# Editing a minibinder against D-ribose pyranase

The target is D-ribose pyranase from Corynebacterium glutamicum: MKKSGLLNPDLCYAIARLGHTDTWAVADCGLPIPEHVEIIDLALVFGIPTFEQVLNALKPEVVVEGAVIAEGAPERIREMVDTDVEVVTHEELKAQLAECAFVIRTGETTAYANVIFKSGVAF

The starting design is a minibinder of 84 residues: HLSPEEAAERERERRGAFRLMDTFLGMVRVAKAEGRPVPDYKSKERREKVQRLVEKLQDPELEAAYDRYLAAAAALLGRREADL

This is the structural model for those sequences.
Amino acid sequence: MKKSGLLNPDLCYAIARLGHTDTWAVADCGLPIPEHVEIIDLALVFGIPTFEQVLNALKPEVVVEGAVIAEGAPERIREMVDTDVEVVTHEELKAQLAECAFVIRTGETTAYANVIFKSGVAF
Amino acid sequence: HLSPEEAAERERERRGAFRLMDTFLGMVRVAKAEGRPVPDYKSKERREKVQRLVEKLQDPELEAAYDRYLAAAAALLGRREADL
Repeated sequence: MKKSGLLNPDLCYAIARLGHTDTWAVADCGLPIPEHVEIIDLALVFGIPTFEQVLNALKPEVVVEGAVIAEGAPERIREMVDTDVEVVTHEELKAQLAECAFVIRTGETTAYANVIFKSGVAF
Repeated sequence: HLSPEEAAERERERRGAFRLMDTFLGMVRVAKAEGRPVPDYKSKERREKVQRLVEKLQDPELEAAYDRYLAAAAALLGRREADL
């Protein structure tokens, strides 16, 4: 049994394979995701897990060097992101998903609660 | 004849298909090495996604990789390819 940290083996595997400048996302439960993009589906029911719960579990495990959010994302979403944030249209955010290594699907029901992260380096 | 944008999208889809296959095989191999249950419940949906991409793209290299994927997944899961 792991002592702490991420338990989901698919998520652990995906994060471990991130290279510098790879992109990946944390998404609400309704975001359309291109068929060729890996989905790590954490959604249990509407509202669980929340975007915040997932992001807080990820922060100790990843290095990021940038983020993208859509116009219309609640200010609280931007406040949770601890890196430089670029704001784009929702249509542009959806278009950028096609380049992501994977998307983590949460149970979050808040509209526009989606963030694309760019993977950094720890060294 | 594909536009530059259409060619870029096709290449993203092609890379995505390879990644879907590699990721699943990697997850299963790690689970087996650690003595954990293999994530068998995901095999059908992933196979169907990759199959649709293989049919759409008509790329011989991807088609060959898909055939190898089916054989490798079947062997790792202890199932017939038809049952994936």

The site on the target includes a helical stretch carrying P9, D10, Y13 and R17, a loop running from E35 to E38 into the strand residue I39, and a patch from A98 to A101. It is a largely polar surface with several acidic side chains.

All structures and binding changes described here are computer predictions, not laboratory measurements. Each variant is made from the best design so far, called the parent, and compared with it.

## 1. M27R and K49R

Arginine replaces both M27 in the binder's first helix and K49 in its second. The starting design cannot be placed reliably on the target, so neither old residue has contacts to describe.

The variant ranks higher and becomes the parent. R27 lies against the target's D10 and Y13 and forms salt bridges with D10 and E38. R49 touches the target's E35 and hydrogen bonds to the backbone of E35 and V37. Arginine's positive charge and hydrogen bond donors plausibly suit this acidic surface, though this comparison cannot divide the credit.

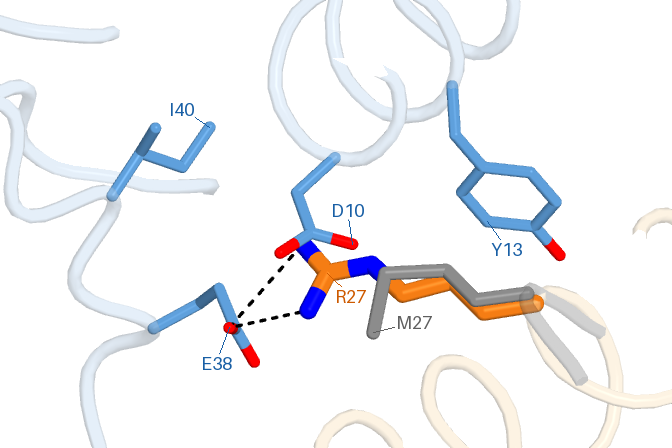
M27R is shown with the old side chain in gray, the new one in orange, and target residues D10, Y13, E38 and I40 in blue. In every panel, a dashed line is a polar contact in that particular model; only those that persist from model to model count as bonds in the text.

## 2. L53H

The binder's L53, in the second helix, rests against the target's H36. Changing it to histidine is predicted to be harmful, and the complex loses its well-defined arrangement. Leucine probably gives the target's ring a nonpolar surface that the more polar histidine cannot match.

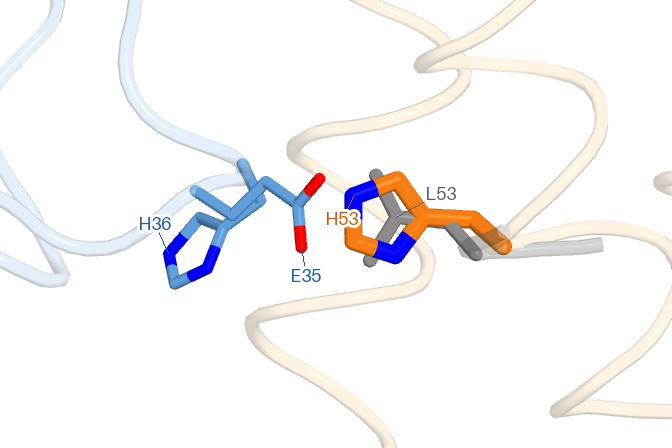
L53H is shown with target residues E35 and H36.

## 3. D22P

Proline replaces D22, a first-helix residue that forms a salt bridge with the target's R17. This variant ranks far lower, with no reliable placement on the target. Besides removing the charge, proline lacks the backbone hydrogen that a helix needs for its hydrogen bonds, so it may distort the binding face.

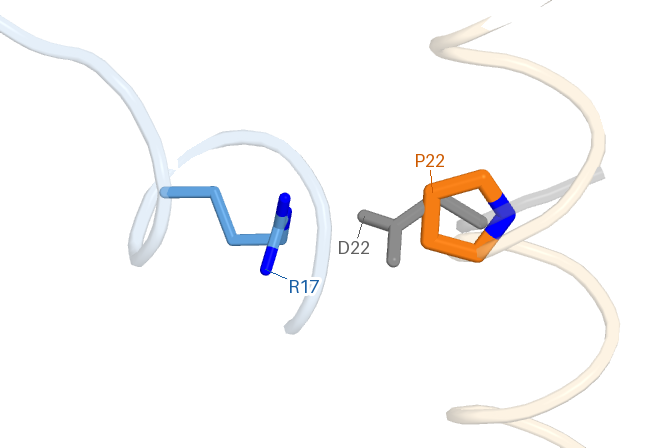
D22P is shown with target residue R17.

## 4. R27E

This edit reverses the charge of R27, which touches the target's Y13 and pairs with its D10 and E38. The variant is predicted to bind worse, and no clear binding mode emerges. A glutamate here would likely be repelled by those acidic neighbors.

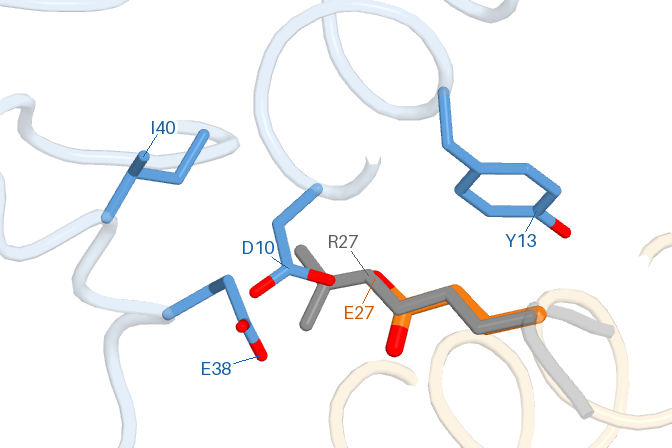
R27E is shown with target residues D10, Y13, E38 and I40.

## 5. R49K

R49, which contacts the target's E35 and hydrogen bonds to the backbone of E35 and V37, returns to lysine. The result ranks slightly lower, so arginine stays.

Lysine still touches the target's E35 but loses the backbone bonds, which may explain the small cost. Elsewhere, binder R19 meets target A101, and binder T23 leaves target Y13. Since this variant is simply the starting design plus M27R, that edit appears to supply much of the first gain.

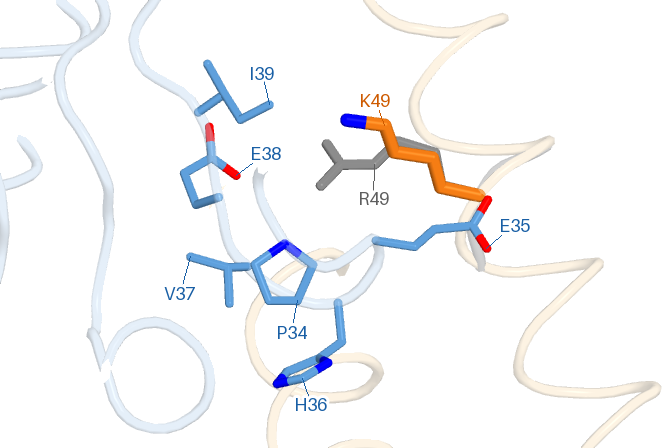
R49K is shown with target residues P34 through I39.

## 6. D22Q

Neutral glutamine takes the place of D22, the partner of the target's R17. The edit is predicted to be harmless, ranking about level with the parent, which is kept.

Q22 only grazes the target's Y13, and binder R19 gains contact with target A101. The salt bridge thus looks dispensable, suggesting that proline's effect at this position comes mainly from the backbone.

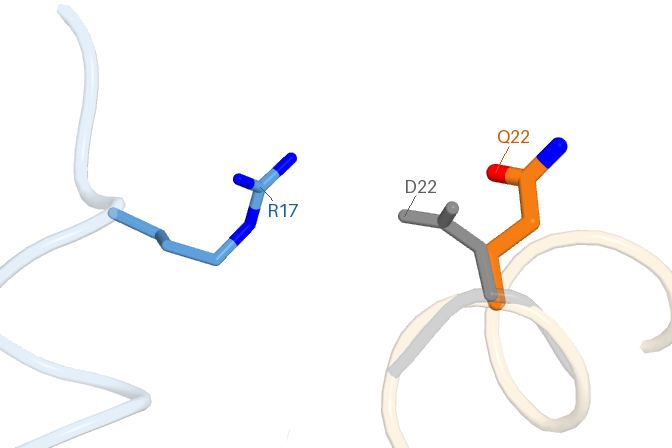
D22Q is shown with target residue R17.

## 7. R27Q

Glutamine now replaces R27, which sits against the target's Y13 and bridges to its D10 and E38. The variant ranks better, and Q27 is carried forward.

Glutamine keeps the contact with target Y13 but has no salt bridges, and binder R49 stops resting against target E35. These losses do not explain a gain. One possibility is that a smaller, neutral polar residue covers the tyrosine without the cost of stripping water from a charge.

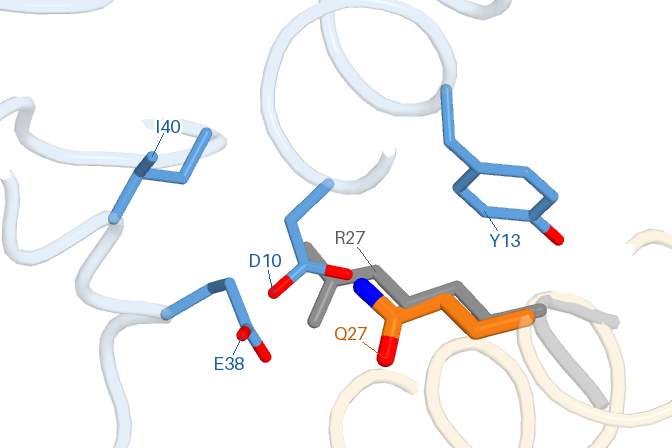
R27Q is shown with target residues D10, Y13, E38 and I40.

## 8. R12H and G26F

Both edits fall in the first helix. R12 lies against the target's A98 and E99, forming a salt bridge with the latter, while G26 just brushes its Y13.

Together they are predicted to be very damaging, and the binder's position becomes uncertain. Histidine is shorter than arginine and mostly uncharged, while phenylalanine may crowd the target's tyrosine. Either or both could be responsible.

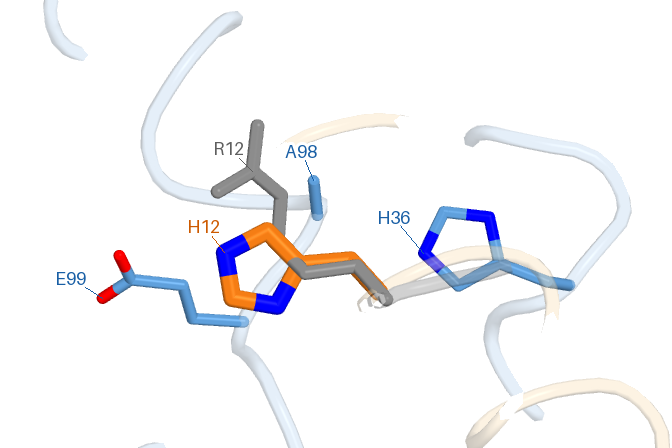
R12H is shown with target residues H36, A98 and E99.

## 9. K42N

K42, in the second helix, forms a salt bridge with the target's D10. With asparagine in its place, the design ranks far worse and no longer docks convincingly. Asparagine has neither the reach nor the charge of lysine, which suggests that this pairing is an important anchor.

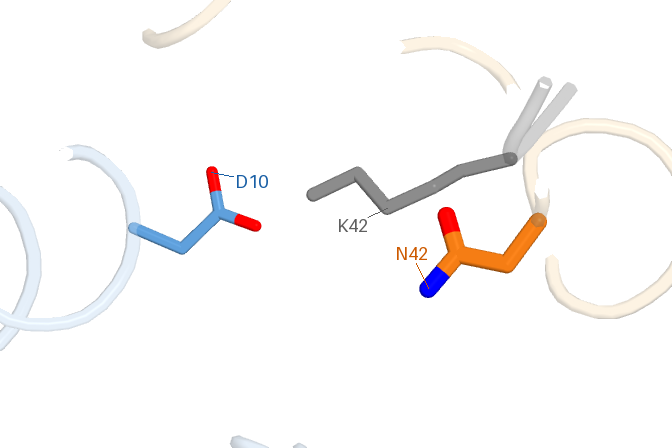
K42N is shown with target residue D10.

## 10. G26A and R46Q

G26, at the edge of the target's Y13, gains a methyl group. In the second helix, glutamine replaces R46, a salt bridge partner of the target's E38.

Predicted binding is much worse, and there is no dependable complex to inspect. Losing the charge pair is a plausible cause, but crowding by alanine cannot be excluded.

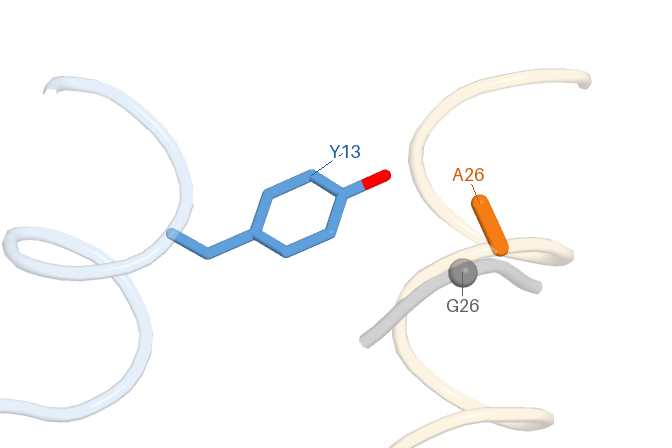
G26A is shown with target residue Y13.

## 11. G26D

This time G26 changes alone, putting aspartate where glycine lightly meets the target's Y13. The variant ranks lower.

D26 presses against target Y13 and hydrogen bonds to it. Binder Q27 and Y41 gain hydrogen bonds to target D10, and binder K42 packs against it. However, binder D22 loses its bridge to target R17, while binder V30 and R52 lose their packing against target Y13 and E35, respectively. The added side chain seems to shift the interface, at a cost that the new bonds do not repay.

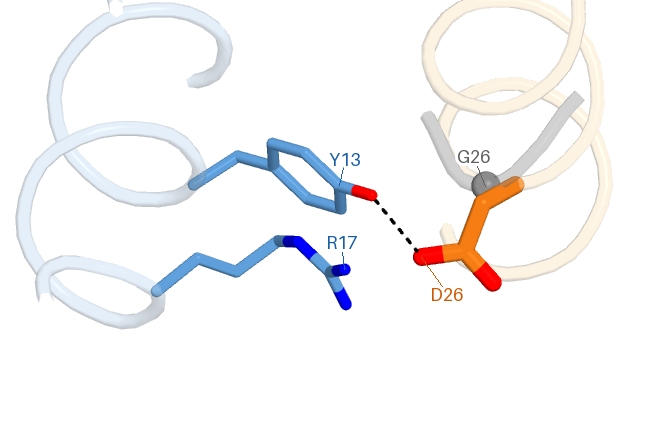
G26D is shown with target residues Y13 and R17.

## 12. R79I

Isoleucine replaces R79, a loop residue near the binder's C terminus with no consistent target contact. The edit is predicted to be helpful and joins the parent.

I79 makes no lasting contact either, although binder R36 now rests on target P9. The effect may be indirect, through the binder's own shape, but the contacts do not establish a cause.

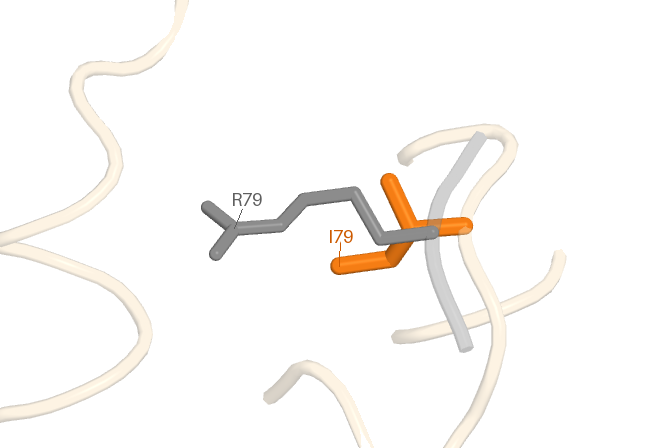
R79I is shown, with no target residue close enough to draw.

## 13. G26W

Tryptophan, the largest residue, replaces the glycine that skims the target's Y13. The variant ranks far below the parent and has no settled binding mode. Taken with the other substitutions at position 26, this suggests that the helix passes too close to the tyrosine to accommodate a side chain easily.

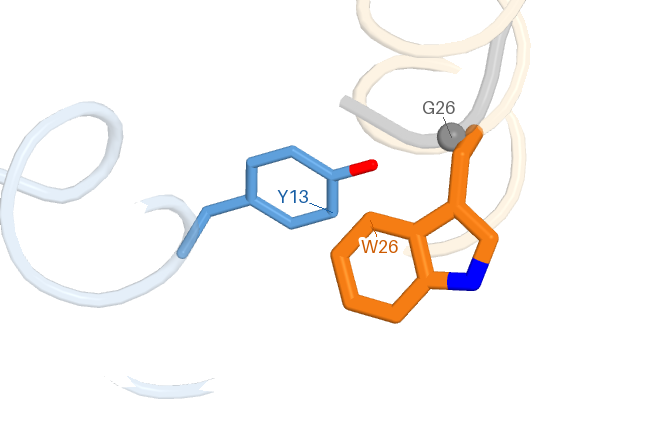
G26W is shown with target residue Y13.

## 14. K42A and E63R

K42, the partner of the target's D10, is trimmed to alanine. E63, a third-helix residue without regular target contact, becomes arginine.

The pair is predicted to be very harmful. Neither new residue engages the target. Hydrogen bonds appear from binder T23 to target R17, binder Q27 to target D10, and binder R49 to the backbone of target P34, but binder V30 and R36 lose hold of target Y13 and P9. The missing lysine is the likelier cause, given K42N, though E63R may contribute.

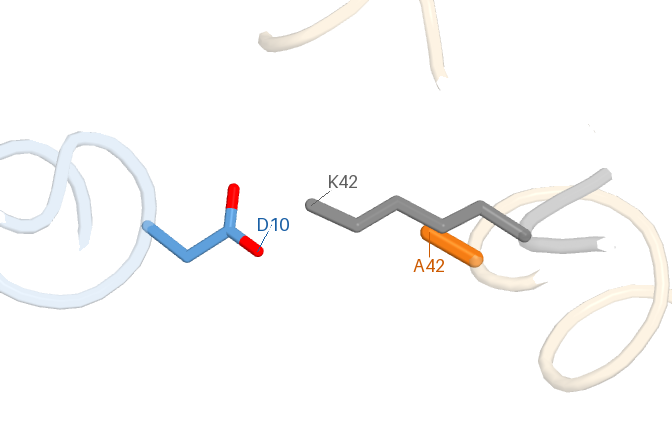
K42A is shown with target residue D10.

## 15. E13T and Q27R

In the first helix, E13 touches the target's H36, and Q27 touches its Y13. Changing them to threonine and arginine gives a design that probably ranks lower, so neither edit is kept.

T13 still meets target H36. R27 keeps the tyrosine contact and restores the bridges to target D10 and E38, while binder R36 leaves target P9. This agrees with the earlier preference for glutamine, but the uncertain result and the accompanying edit make it weak evidence.

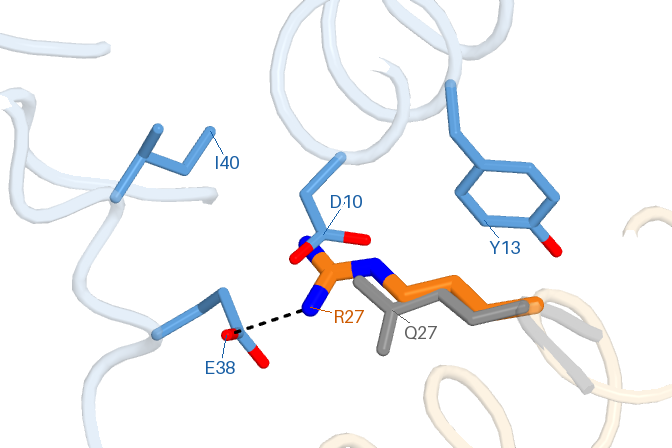
Q27R is shown with target residues D10, Y13, E38 and I40.

## 16. T23R and R46Q

T23, which lies against the target's Y13 from the first helix, becomes arginine. R46, which pairs with the target's E38, becomes glutamine. The variant is predicted to bind far worse.

Q46 makes no stable contact. R23 takes over the bridge to target E38 and touches target A14, but it also comes close to the target's positive R17. Binder Q27 adds a hydrogen bond to target E38. Repulsion between the arginines, the loss of R46, or both could account for the drop.

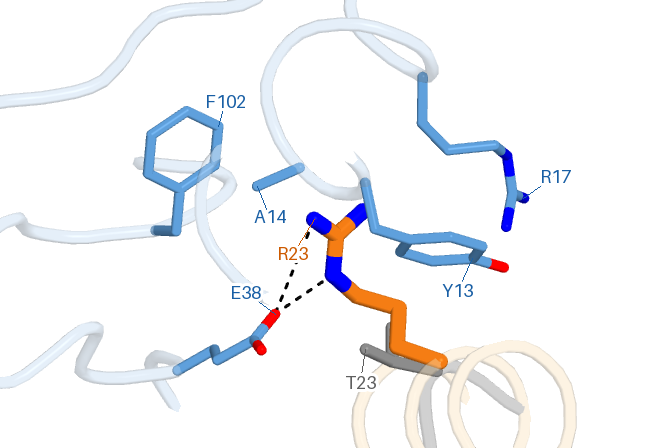
T23R is shown with target residues Y13, A14, R17, E38 and F102.

## 17. T23N

The same threonine beside the target's Y13 now becomes asparagine. This edit is predicted to be advantageous, and the variant becomes the parent.

N23 exchanges the tyrosine contact for a hydrogen bond to target E38. A neutral amide likely suits this spot because it can donate to the carboxylate without bringing positive charge near the target's R17.

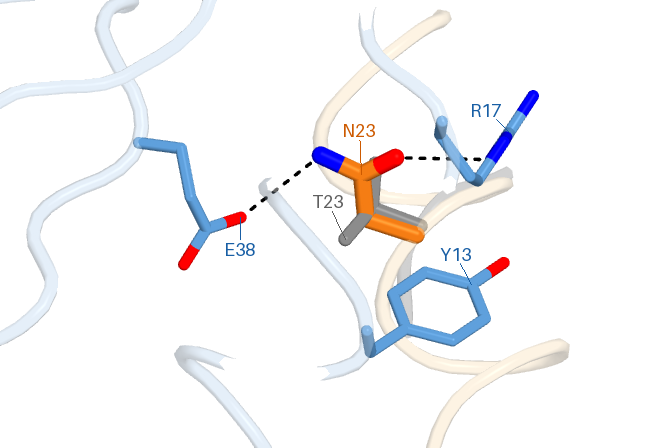
T23N is shown with target residues Y13, R17 and E38.

## 18. R36T

The binder's loop residue R36 rests on the target's P9. Shortening it to threonine ranks slightly worse, so arginine remains.

T36 has no persistent contact, while binder R19 gains a hydrogen bond to the backbone of target C100, and binder Q27 meets target D10. The long side chain's contact with the proline appears to be a modest help.

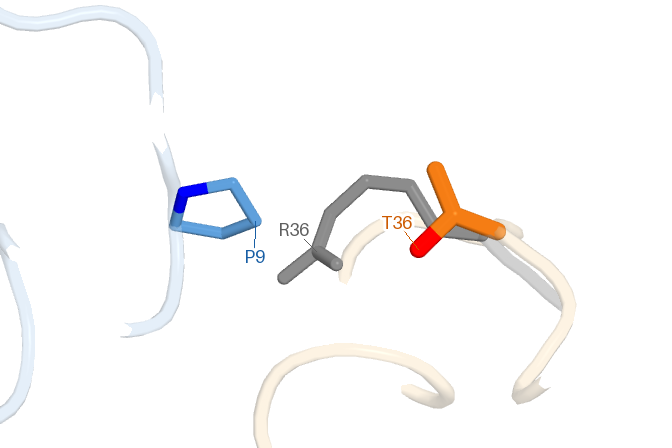
R36T is shown with target residue P9.

## 19. N23R and Q27E

Two neutral amides become charged: N23, hydrogen bonded to the target's E38, and Q27, resting on its Y13. The variant ranks far lower and cannot be positioned with confidence.

Earlier variants suggest that R23 could be repelled by the target's R17, and E27 by its D10 and E38. Their separate effects are unresolved here.

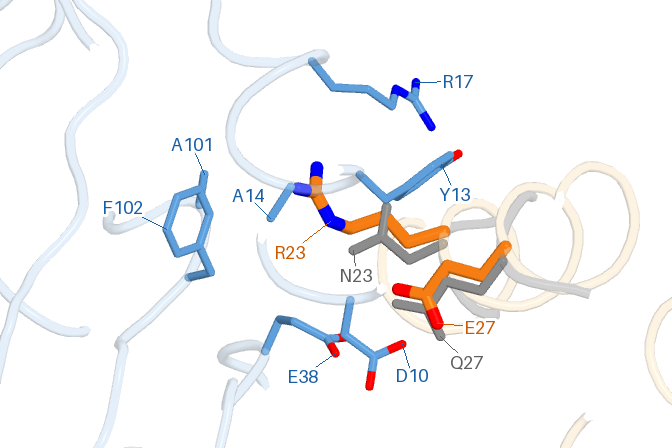
N23R and Q27E are shown with target residues D10, Y13, A14, R17, E38, A101 and F102.

## The final design

The best design is variant 17, which carries T23N, M27Q, K49R and R79I relative to the start. It ranks far higher than the starting design, and its predicted interface is moderately confident.

Its sequence is: HLSPEEAAERERERRGAFRLMDNFLGQVRVAKAEGRPVPDYKSKERRERVQRLVEKLQDPELEAAYDRYLAAAAALLGIREADL

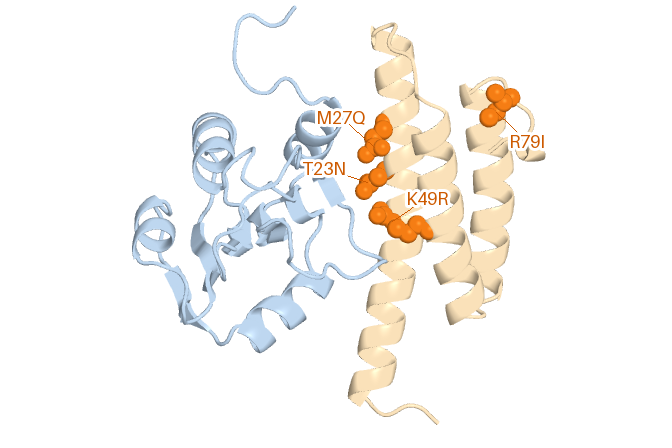
The final complex is shown with the target in pale blue, the binder in pale orange, and side chains that differ from the start as orange spheres.

## What this target wants from a binder

The predictions favor long, positive side chains placed against the target's acids. The clearest case is binder K42 with target D10. Binder R46 with target E38 also looks important, although it is only ever changed alongside another edit. Binder R12 and R15 pair with target E99, and binder R52 with target E35, but their individual value is untested. Arginine has a slight edge over lysine at binder position 49 in an early parent, though it is not among the final contacts.

Around the target's Y13, the predictions prefer neutral binder residues: glycine at 26 to leave room, glutamine at 27 against the ring alongside V30, and asparagine at 23 to hydrogen bond with target E38. At the target's H36, which binder E13 and L20 also touch, leucine is favored over histidine at position 53. Binder R36 seems to add a little at target P9, and isoleucine is preferred to arginine at 79 for reasons that remain unclear.

The changes to avoid in the binder, by these predictions, are proline at 22, a bulky or acidic residue at 26, negative charge at 27, removal of K42, and possibly arginine at 23. Salt bridges need judging one at a time: the one at position 42 appears to matter greatly, the one at 22 can be spared, and position 27 ranks better with a glutamine that makes none.